# Fitting a minibinder to a Gp45 domain

The surface this binder covers is a patch of beta strands and neighboring loops, with small polar side chains, exposed backbone and a few hydrophobic groups. It belongs to a bacteriophage Mu Gp45 N-terminal domain-containing protein from Novosphingobium.

The target sequence: MMRGFENIAGIGSVSGADDSGEVQKLQITEKAAGSGFMARVLDKVSRLFAFGFTSVPPLGSEVLMLRLGGDRNCSIAISTNHRPSRPKGLQPGDSAMYDVRGIMIKMTADGLEISAAGLPIVIHNASKLTLDIPEVECTGTLKAAGEITALTGGDEVALGALRDTYNDHDHGGIVRGSARSDKPVPLA

The starting design, a helical minibinder of 94 residues: SNVDWEKIEDIVFDEMTMAVAANNYAKTDAKEFNYYLGLAIGYIDKGADVAKSPHVKKVFKEMKAELKSTDFAKMTPNEVVAMGEKHYKKMEQN

Co-folded model of the target and the binder:
């Protein structure tokens, strides 16, 4: 007995994508029912997915469609997979966000890793960044347009103030000569 | 049998997808057109390589030649998939 439920879902491949509108539209190449191998192209299939996330699937991605009332002309796309670029080898409980270039935010038992694939990371328009961690390590240079202040919980020092103190200091009891003083000893 | 028809079908389907992607750019973006046409040809080359049947290999070579001589700017997406279907049927029928 043939049932309309056979037509409620389908799998195809993304052959085009238009992300310019209020709903992303996919062009999907799908296998059609019939004797032998048959295919067809569906245009302008709306793609819906969870609020707060968006992506444009690479062309060639697999796509799952639902067909409203089993009607193949009323399809919506709800899930995609891109076999060449998906992260592989994750364990149960892991998660990741990724793109086709290898940019990744990965959460595993080993922690949170952000990989930028040699591209920049930019944080814009934040009111504050708080790092509530015991240590920050920078393996390269650090540049700040503003002041850098340390020891804010006591004996606070700003780099500008330290520079001013260094530029203004002197030593009493000194007579000009050709010798150089010993290097300073650490302050106690 | 000597031919893994599921594998060949998947390769032809992947070729069709890339050929339709190329078709979308045939009038508007020569760089993208050539990129996706190249991917479609790559799938044909893969199919010819993995096919054990000389007949199936021959049809893949014919398919490649047709893609290279086709004016995609004059085709619809469904005409592009029909071209791939024609070649797949020829693979099956000898």
């Amino acid at each position: 007995m043939m049932r309309g439920f056979e037509n409620i879902a389908g799998i195809g491949s993304v052959s085009g994508a238009d992300d310019s509108g209020e709903v992303q539209k996919l062009q999907i190449t799908e296998k059609a029912a019939g004797s032998g191998f048959m295919a067809r192209v569906l245009d302008k299939v709306s793609r819906l997915f969870a609020f707060g996330f968006t992506s444009v699937p690479p062309l060639g991605s697999e796509v799952l469609m639902l067909r409203l009332g089993g009607d193949r002309n009323c399809s919506i796309a709800i899930s995609t997979n891109h076999r060449p670029s998906r992260p592989k080898g994750l364990q149960p409980g892991d998660s990741a966000m990724y793109d086709v270039r290898g940019i990744m935010i990965k959460m595993t038992a080993d922690g949170l890793e952000i990989s930028a694939a040699g591209l920049p990371i930019v944080i814009h328009n934040a009111s504050k960044l708080t790092l509530d961690i015991p240590e920050v390590e920078c393996t390269g240079t650090l540049k700040a347009a503003g002041e850098i202040t340390a020891l804010t919980g006591g004996d606070e020092v700003a780099l500008g103030a330290l520079r001013d103190t260094y530029n203004d200091h002197d030593h009493g009891g000194i007579v000009r000569g050709s010798a150089r003083s010993d290097k300073p000893v650490p302050l106690a | 049998s000597n031919v893994d028809w599921e594998k060949i079908e998947d390769i032809v389907f992947d070729e069709m997808t890339m050929a339709v992607a190329a078709n979308n750019y045939a009038k508007t973006d020569a760089k993208e057109f050539n990129y996706y046409l190249g991917l479609a040809i790559g799938y044909i080359d893969k199919g010819a390589d993995v096919a054990k049947s000389p007949h199936v290999k021959k049809v893949f070579k014919e398919m490649k030649a047709e893609l290279k001589s086709t004016d995609f700017a004059k085709m619809t997406p469904n005409e592009v998939v029909a071209m791939g279907e024609k070649h797949y049927k020829k693979m099956e029928q000898n």

All structures and outcomes here are computed predictions, with nothing measured in the lab. Each step makes substitutions in the best design so far and is judged against it.

## Phenylalanine 13 to leucine, methionine 16 to isoleucine, leucine 39 to lysine, asparagine 78 to aspartate

On binder helix 1, Phe13 lies against target Ser13, Thr29, Glu30, Lys31 and Phe37, the last shared with Met16. Leu39, on helix 2, has no lasting contact, while Asn78, on helix 4, hydrogen-bonds to the target's Val41 backbone. Does this variant deserve priority?

No, predicted binding falls. Leu13 reaches only target Lys31 and Phe37, and Asp78 loses the hydrogen bond. Either loss could be responsible, since contacts at the other two positions are unchanged.

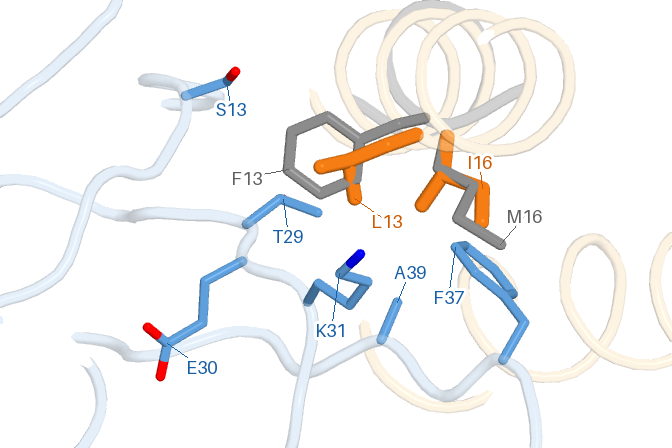
Phenylalanine 13 to leucine and methionine 16 to isoleucine near target Lys31 and Phe37, with old side chains gray, new ones orange and target residues blue. Dashes in these pictures mark polar contacts in a single prediction; the text follows the consensus of the predictions, so the two can differ.

## Glutamate 9 to aspartate, glutamate 85 to tyrosine

Glu9, on helix 1, touches target Phe37. Glu85, on helix 4, meets target Met38 and hydrogen-bonds to the Ala39 backbone beside it. Does binding go up, down or stay flat?

Down, in the prediction. Asp9 keeps its contact, while Tyr85 bonds to the backbone of target Phe37 instead of Ala39, possibly a poorer arrangement.

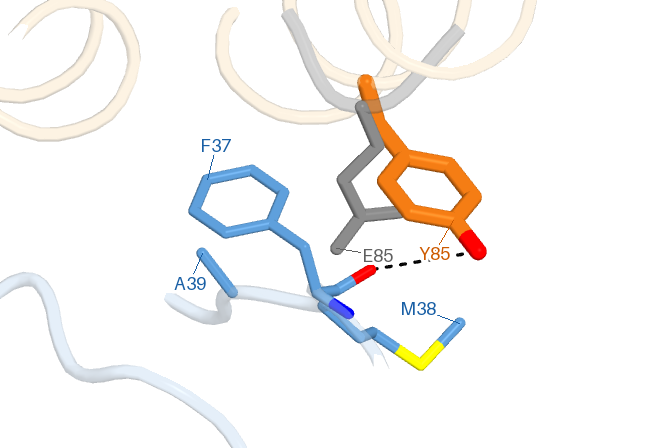
Glutamate 85 to tyrosine beside target Phe37, Met38 and Ala39.

## Phenylalanine 13 to isoleucine, methionine 16 to tryptophan, asparagine 78 to phenylalanine, valine 81 to leucine

Binder Phe13 and Met16 share target Phe37, while binder Asn78 and Val81 share target Val41. How does this variant compare?

It is predicted to bind far more weakly and cannot be placed reliably on the target. Added bulk at three positions may crowd the interface.

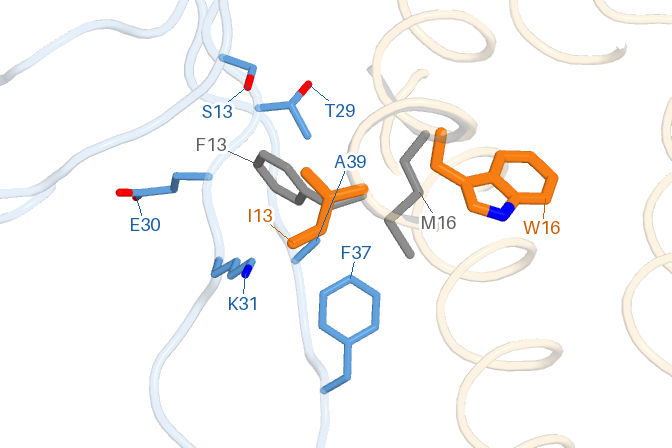
Phenylalanine 13 to isoleucine and methionine 16 to tryptophan, overlaid on the earlier pose near target Thr29 and Phe37.

## Phenylalanine 13 to histidine, asparagine 78 to glutamine

Binder Phe13 rests on largely polar neighbors, including target Ser13 and Thr29, and binder Asn78 bonds to the target's Val41 backbone. Does this pair outperform the best design so far?

Yes, predicted binding improves, and both substitutions carry forward. His13 hydrogen-bonds to target Ser13 and the Thr29 backbone, and Gln78 preserves the bond to target Val41. Binder Thr17 gains a bond to target Thr29, though binder Glu85 loses its own to target Ala39. A polar ring probably suits these strands, but neither substitution is tested alone.

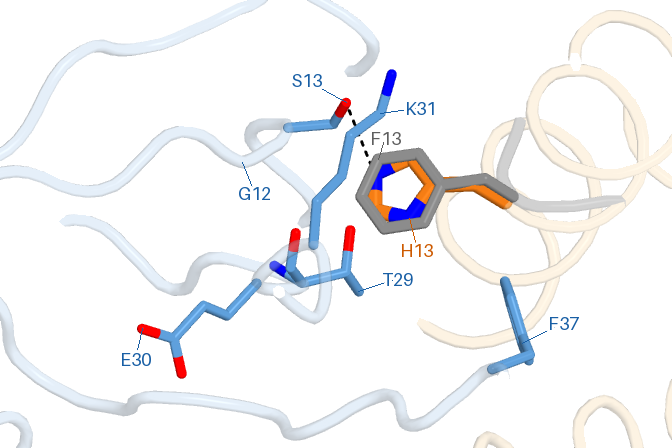
Phenylalanine 13 to histidine among target Ser13, Thr29 and Lys31.

## Glutamate 9 to lysine, methionine 18 to histidine

On helix 1, Glu9 touches target Phe37 and Met18 touches target Leu59. Is there reason to make this variant first?

Not particularly: predicted binding is about the same, so it is not kept. Lys9 adds a bond to the target's Ser35 backbone, while His18 only grazes the surface. The effects may be small or may cancel.

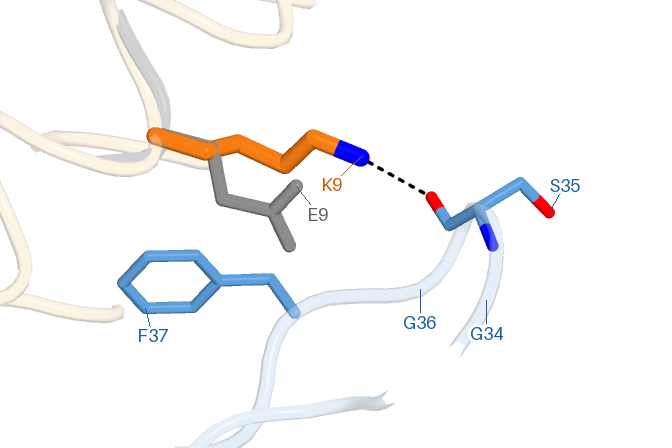
Glutamate 9 to lysine beside target Ser35 and Phe37.

## Histidine 13 to asparagine, threonine 17 to valine, asparagine 24 to valine, glutamine 78 to asparagine

These binder residues all hydrogen-bond to the strands: His13 to target Ser13 and Thr29, Thr17 to target Thr29, Asn24 to target Ser15 and Gln27, and Gln78 to target Val41. Is binding up, down or flat?

Far down in the prediction, with no dependable placement. Valine side chains cannot hydrogen-bond, which plausibly contributes.

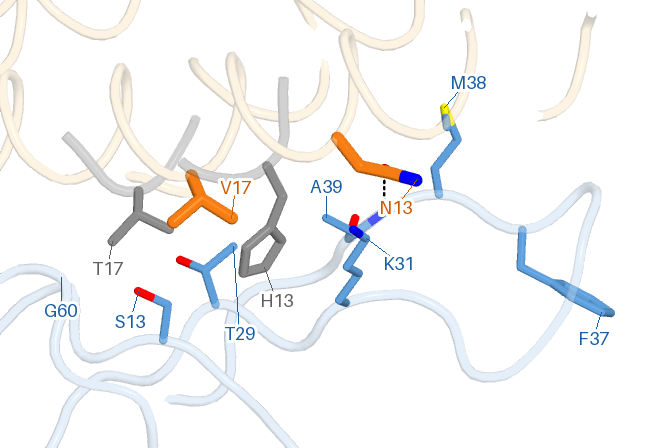
Histidine 13 to asparagine and threonine 17 to valine, with target Ser13 and Thr29.

## Aspartate 10 to glutamate, tyrosine 36 to arginine

Asp10, on helix 1, forms a salt bridge with target Lys31, and Tyr36, on helix 2, leans on target Leu59. How does binding compare?

It is modelled as weaker. The longer Glu10 pairs with target Arg83 instead, and Arg36 still meets target Leu59. The cost could come from switching partners or from putting a charge against leucine.

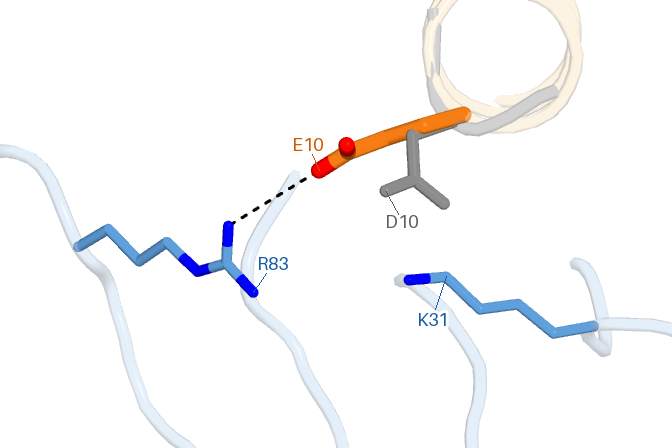
Aspartate 10 to glutamate with target Lys31 and Arg83.

## Histidine 13 to tyrosine, glutamine 78 to tyrosine

Binder His13 bonds to target Ser13 and Thr29, and binder Gln78 to the target's Val41 backbone. Do tyrosines outperform them?

No, they are predicted to underperform. Tyr13 makes extensive contacts, hydrogen bonds included, but Tyr78 merely rests against target Val41. That lost backbone bond may outweigh the gains.

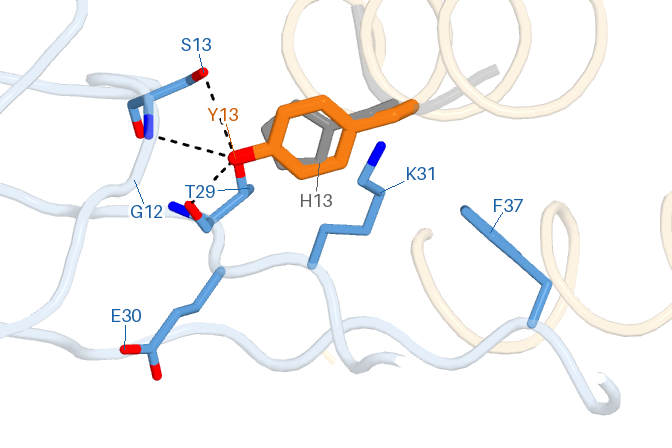
Histidine 13 to tyrosine among target Ser13, Thr29 and Phe37.

## Glutamate 9 to valine, valine 20 to glutamine

Along helix 1, Glu9 meets target Phe37, and Val20 sits against target Ser15 and Thr29. Should this variant be prioritized?

No, predicted binding falls sharply. Val9 retains its contact, but Gln20 trades target Thr29 for Gln27. Binder Thr17 loses its hydrogen bond and binder Met18 leaves target Leu59, suggesting that the longer side chain disturbs the helix's seating.

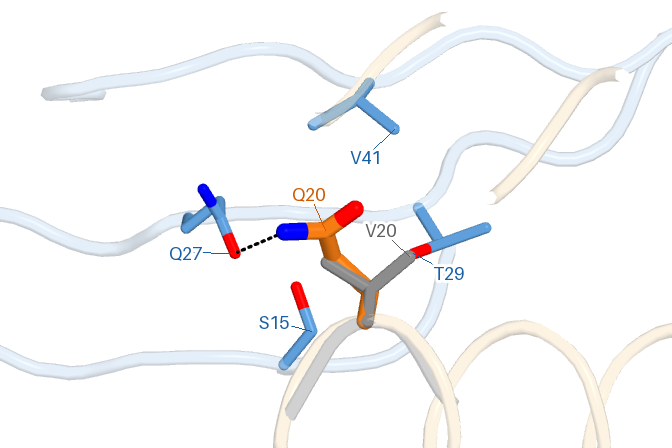
Valine 20 to glutamine near target Ser15, Gln27 and Thr29.

## Aspartate 14 to serine, tyrosine 25 to leucine

These helix 1 residues only brush target Ser13 and Leu59, respectively. Does binding move up, down or neither?

Down, as computed. Neither replacement keeps a stable contact, but such small losses do not readily explain the drop.

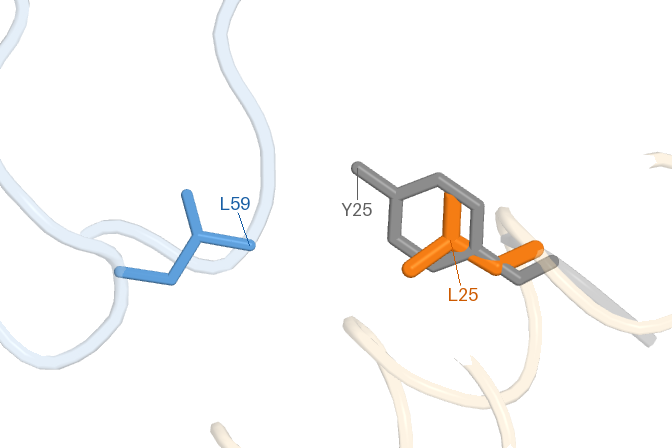
Tyrosine 25 to leucine near target Leu59.

## Glutamate 9 to aspartate, aspartate 14 to serine, asparagine 24 to alanine, proline 77 to lysine

On helix 1, Glu9 touches target Phe37, Asp14 skims target Ser13, and Asn24 bonds to target Ser15 and Gln27. Pro77, on helix 4, rests on target Val41. How does the variant bind by comparison?

Far more weakly, in the prediction, and its position is uncertain. Losing Asn24's bonds and placing lysine beside a hydrophobic residue are both plausible causes.

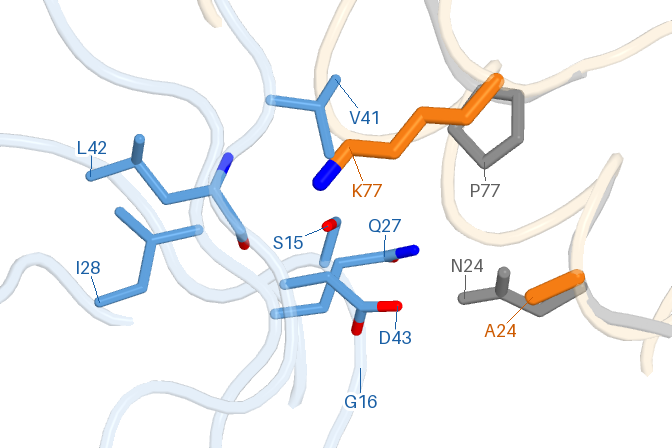
Proline 77 to lysine and asparagine 24 to alanine, overlaid on the earlier pose near target Ser15, Gln27 and Val41.

## Threonine 17 to valine, methionine 18 to histidine

Binder Thr17 touches target Ser13 and Ser15 and bonds to target Thr29, while binder Met18 contacts target Leu59. Does this variant beat the best design so far?

No, its predicted binding is weaker. Val17 fills the same spot without the hydrogen bond, and His18 again makes only glancing contact. Because His18 appeared earlier in a neutral pair, the missing hydroxyl is the likelier cause.

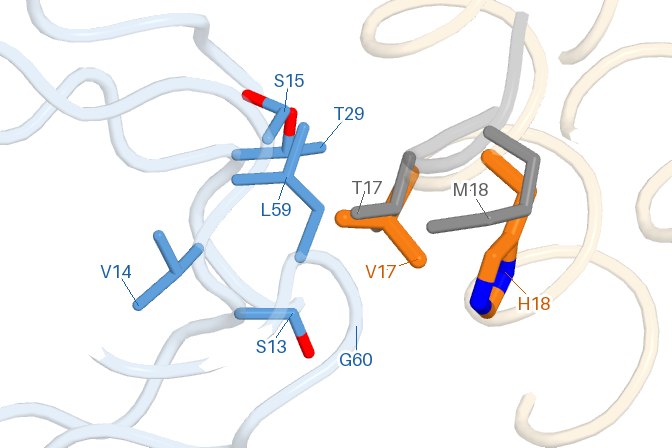
Threonine 17 to valine and methionine 18 to histidine near target Thr29 and Leu59.

## Asparagine 24 to isoleucine, lysine 89 to alanine

Binder Asn24 bonds to the target's Ser15 backbone and Gln27. Lys89, on helix 4, hardly reaches target Phe37. Is this one to prioritize?

No, predicted binding drops steeply, leaving no trustworthy model of the complex. With Lys89 so peripheral, suspicion falls on losing Asn24's amide.

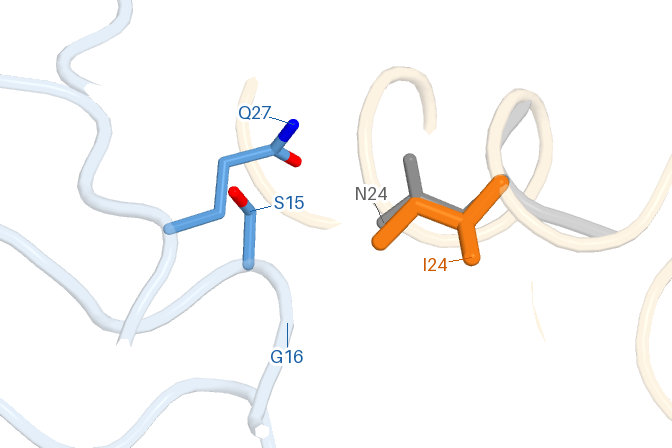
Asparagine 24 to isoleucine with target Ser15, Gly16 and Gln27.

## Glutamate 9 to tyrosine, methionine 16 to glutamine, alanine 82 to aspartate, tyrosine 88 to serine

Binder Glu9, Met16 and Tyr88 gather around target Phe37. Ala82, on helix 4 with Tyr88, has no lasting contact. Up, down or flat?

Up, in the prediction, and all four substitutions are kept. Tyr9 lies along target Ser35, Gly36 and Phe37, and Gln16 hydrogen-bonds to the target's Met38 backbone. Ser88 still touches target Phe37, Asp82 grazes target Ala39, and binder His13 gains a bond to the target's Glu30 backbone. A closer fit to the loop may explain the gain, though no single substitution can be credited.

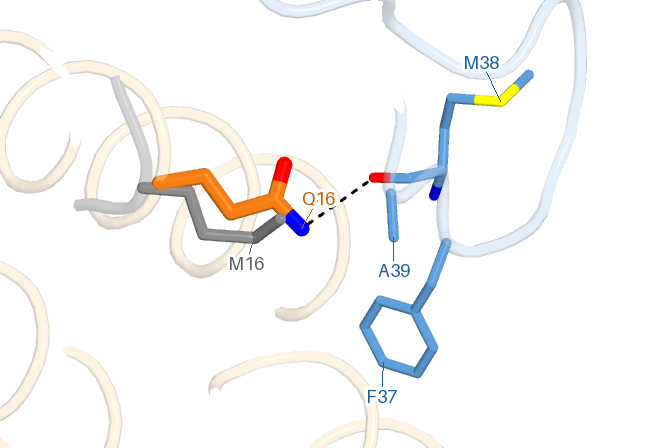
Methionine 16 to glutamine beside target Phe37, Met38 and Ala39.

## Threonine 17 to leucine, glutamine 78 to leucine

Binder Thr17 bonds to target Thr29, and binder Gln78 now bonds to the backbone of target Ala39 and Val41. How do leucines compare?

The variant is expected to bind far more weakly, and no convincing pose emerges. Leucine's inability to replace those bonds is a likely reason.

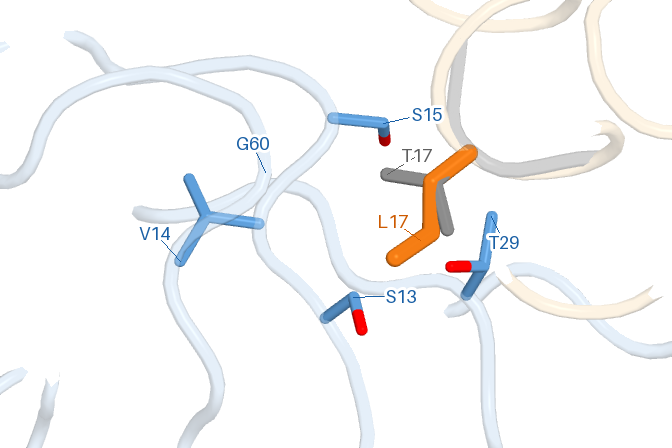
Threonine 17 to leucine, overlaid on the earlier pose near target Ser13, Ser15 and Thr29.

## What this target wants

The best design overall carries Tyr9, His13, Gln16, Gln78, Asp82 and Ser88, and is predicted to bind far better than the start, with a confidently modelled interface.

Its sequence: SNVDWEKIYDIVHDEQTMAVAANNYAKTDAKEFNYYLGLAIGYIDKGADVAKSPHVKKVFKEMKAELKSTDFAKMTPQEVVDMGEKHSKKMEQN

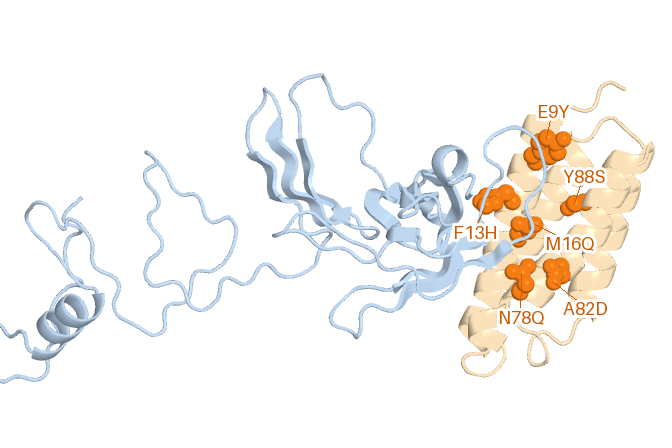
The final complex, with the target pale blue, the binder pale orange and side chains that differ from the start as orange spheres.

The predictions favor hydrogen-bonding side chains facing the target's strands: a compact polar ring at binder position 13, a small hydroxyl at 17, and amides at 24 and 78. Compact hydrophobic residues, binder Val20, Pro77 and Val81, fill in alongside them.

At the loops, they favor surrounding target Phe37 with binder Trp5, Ile8, Tyr9 and Val12, while binder Gln16 bonds to the adjacent backbone. Binder Asp10 supplies a negative charge for target Lys31, and binder Tyr36 covers target Leu59.

They argue against aliphatic replacements at binder positions 13, 17 and 24, a long side chain at 20, and anything at 78 that gives up the backbone bond. Since substitutions always come in groups here, each of these preferences remains an inference.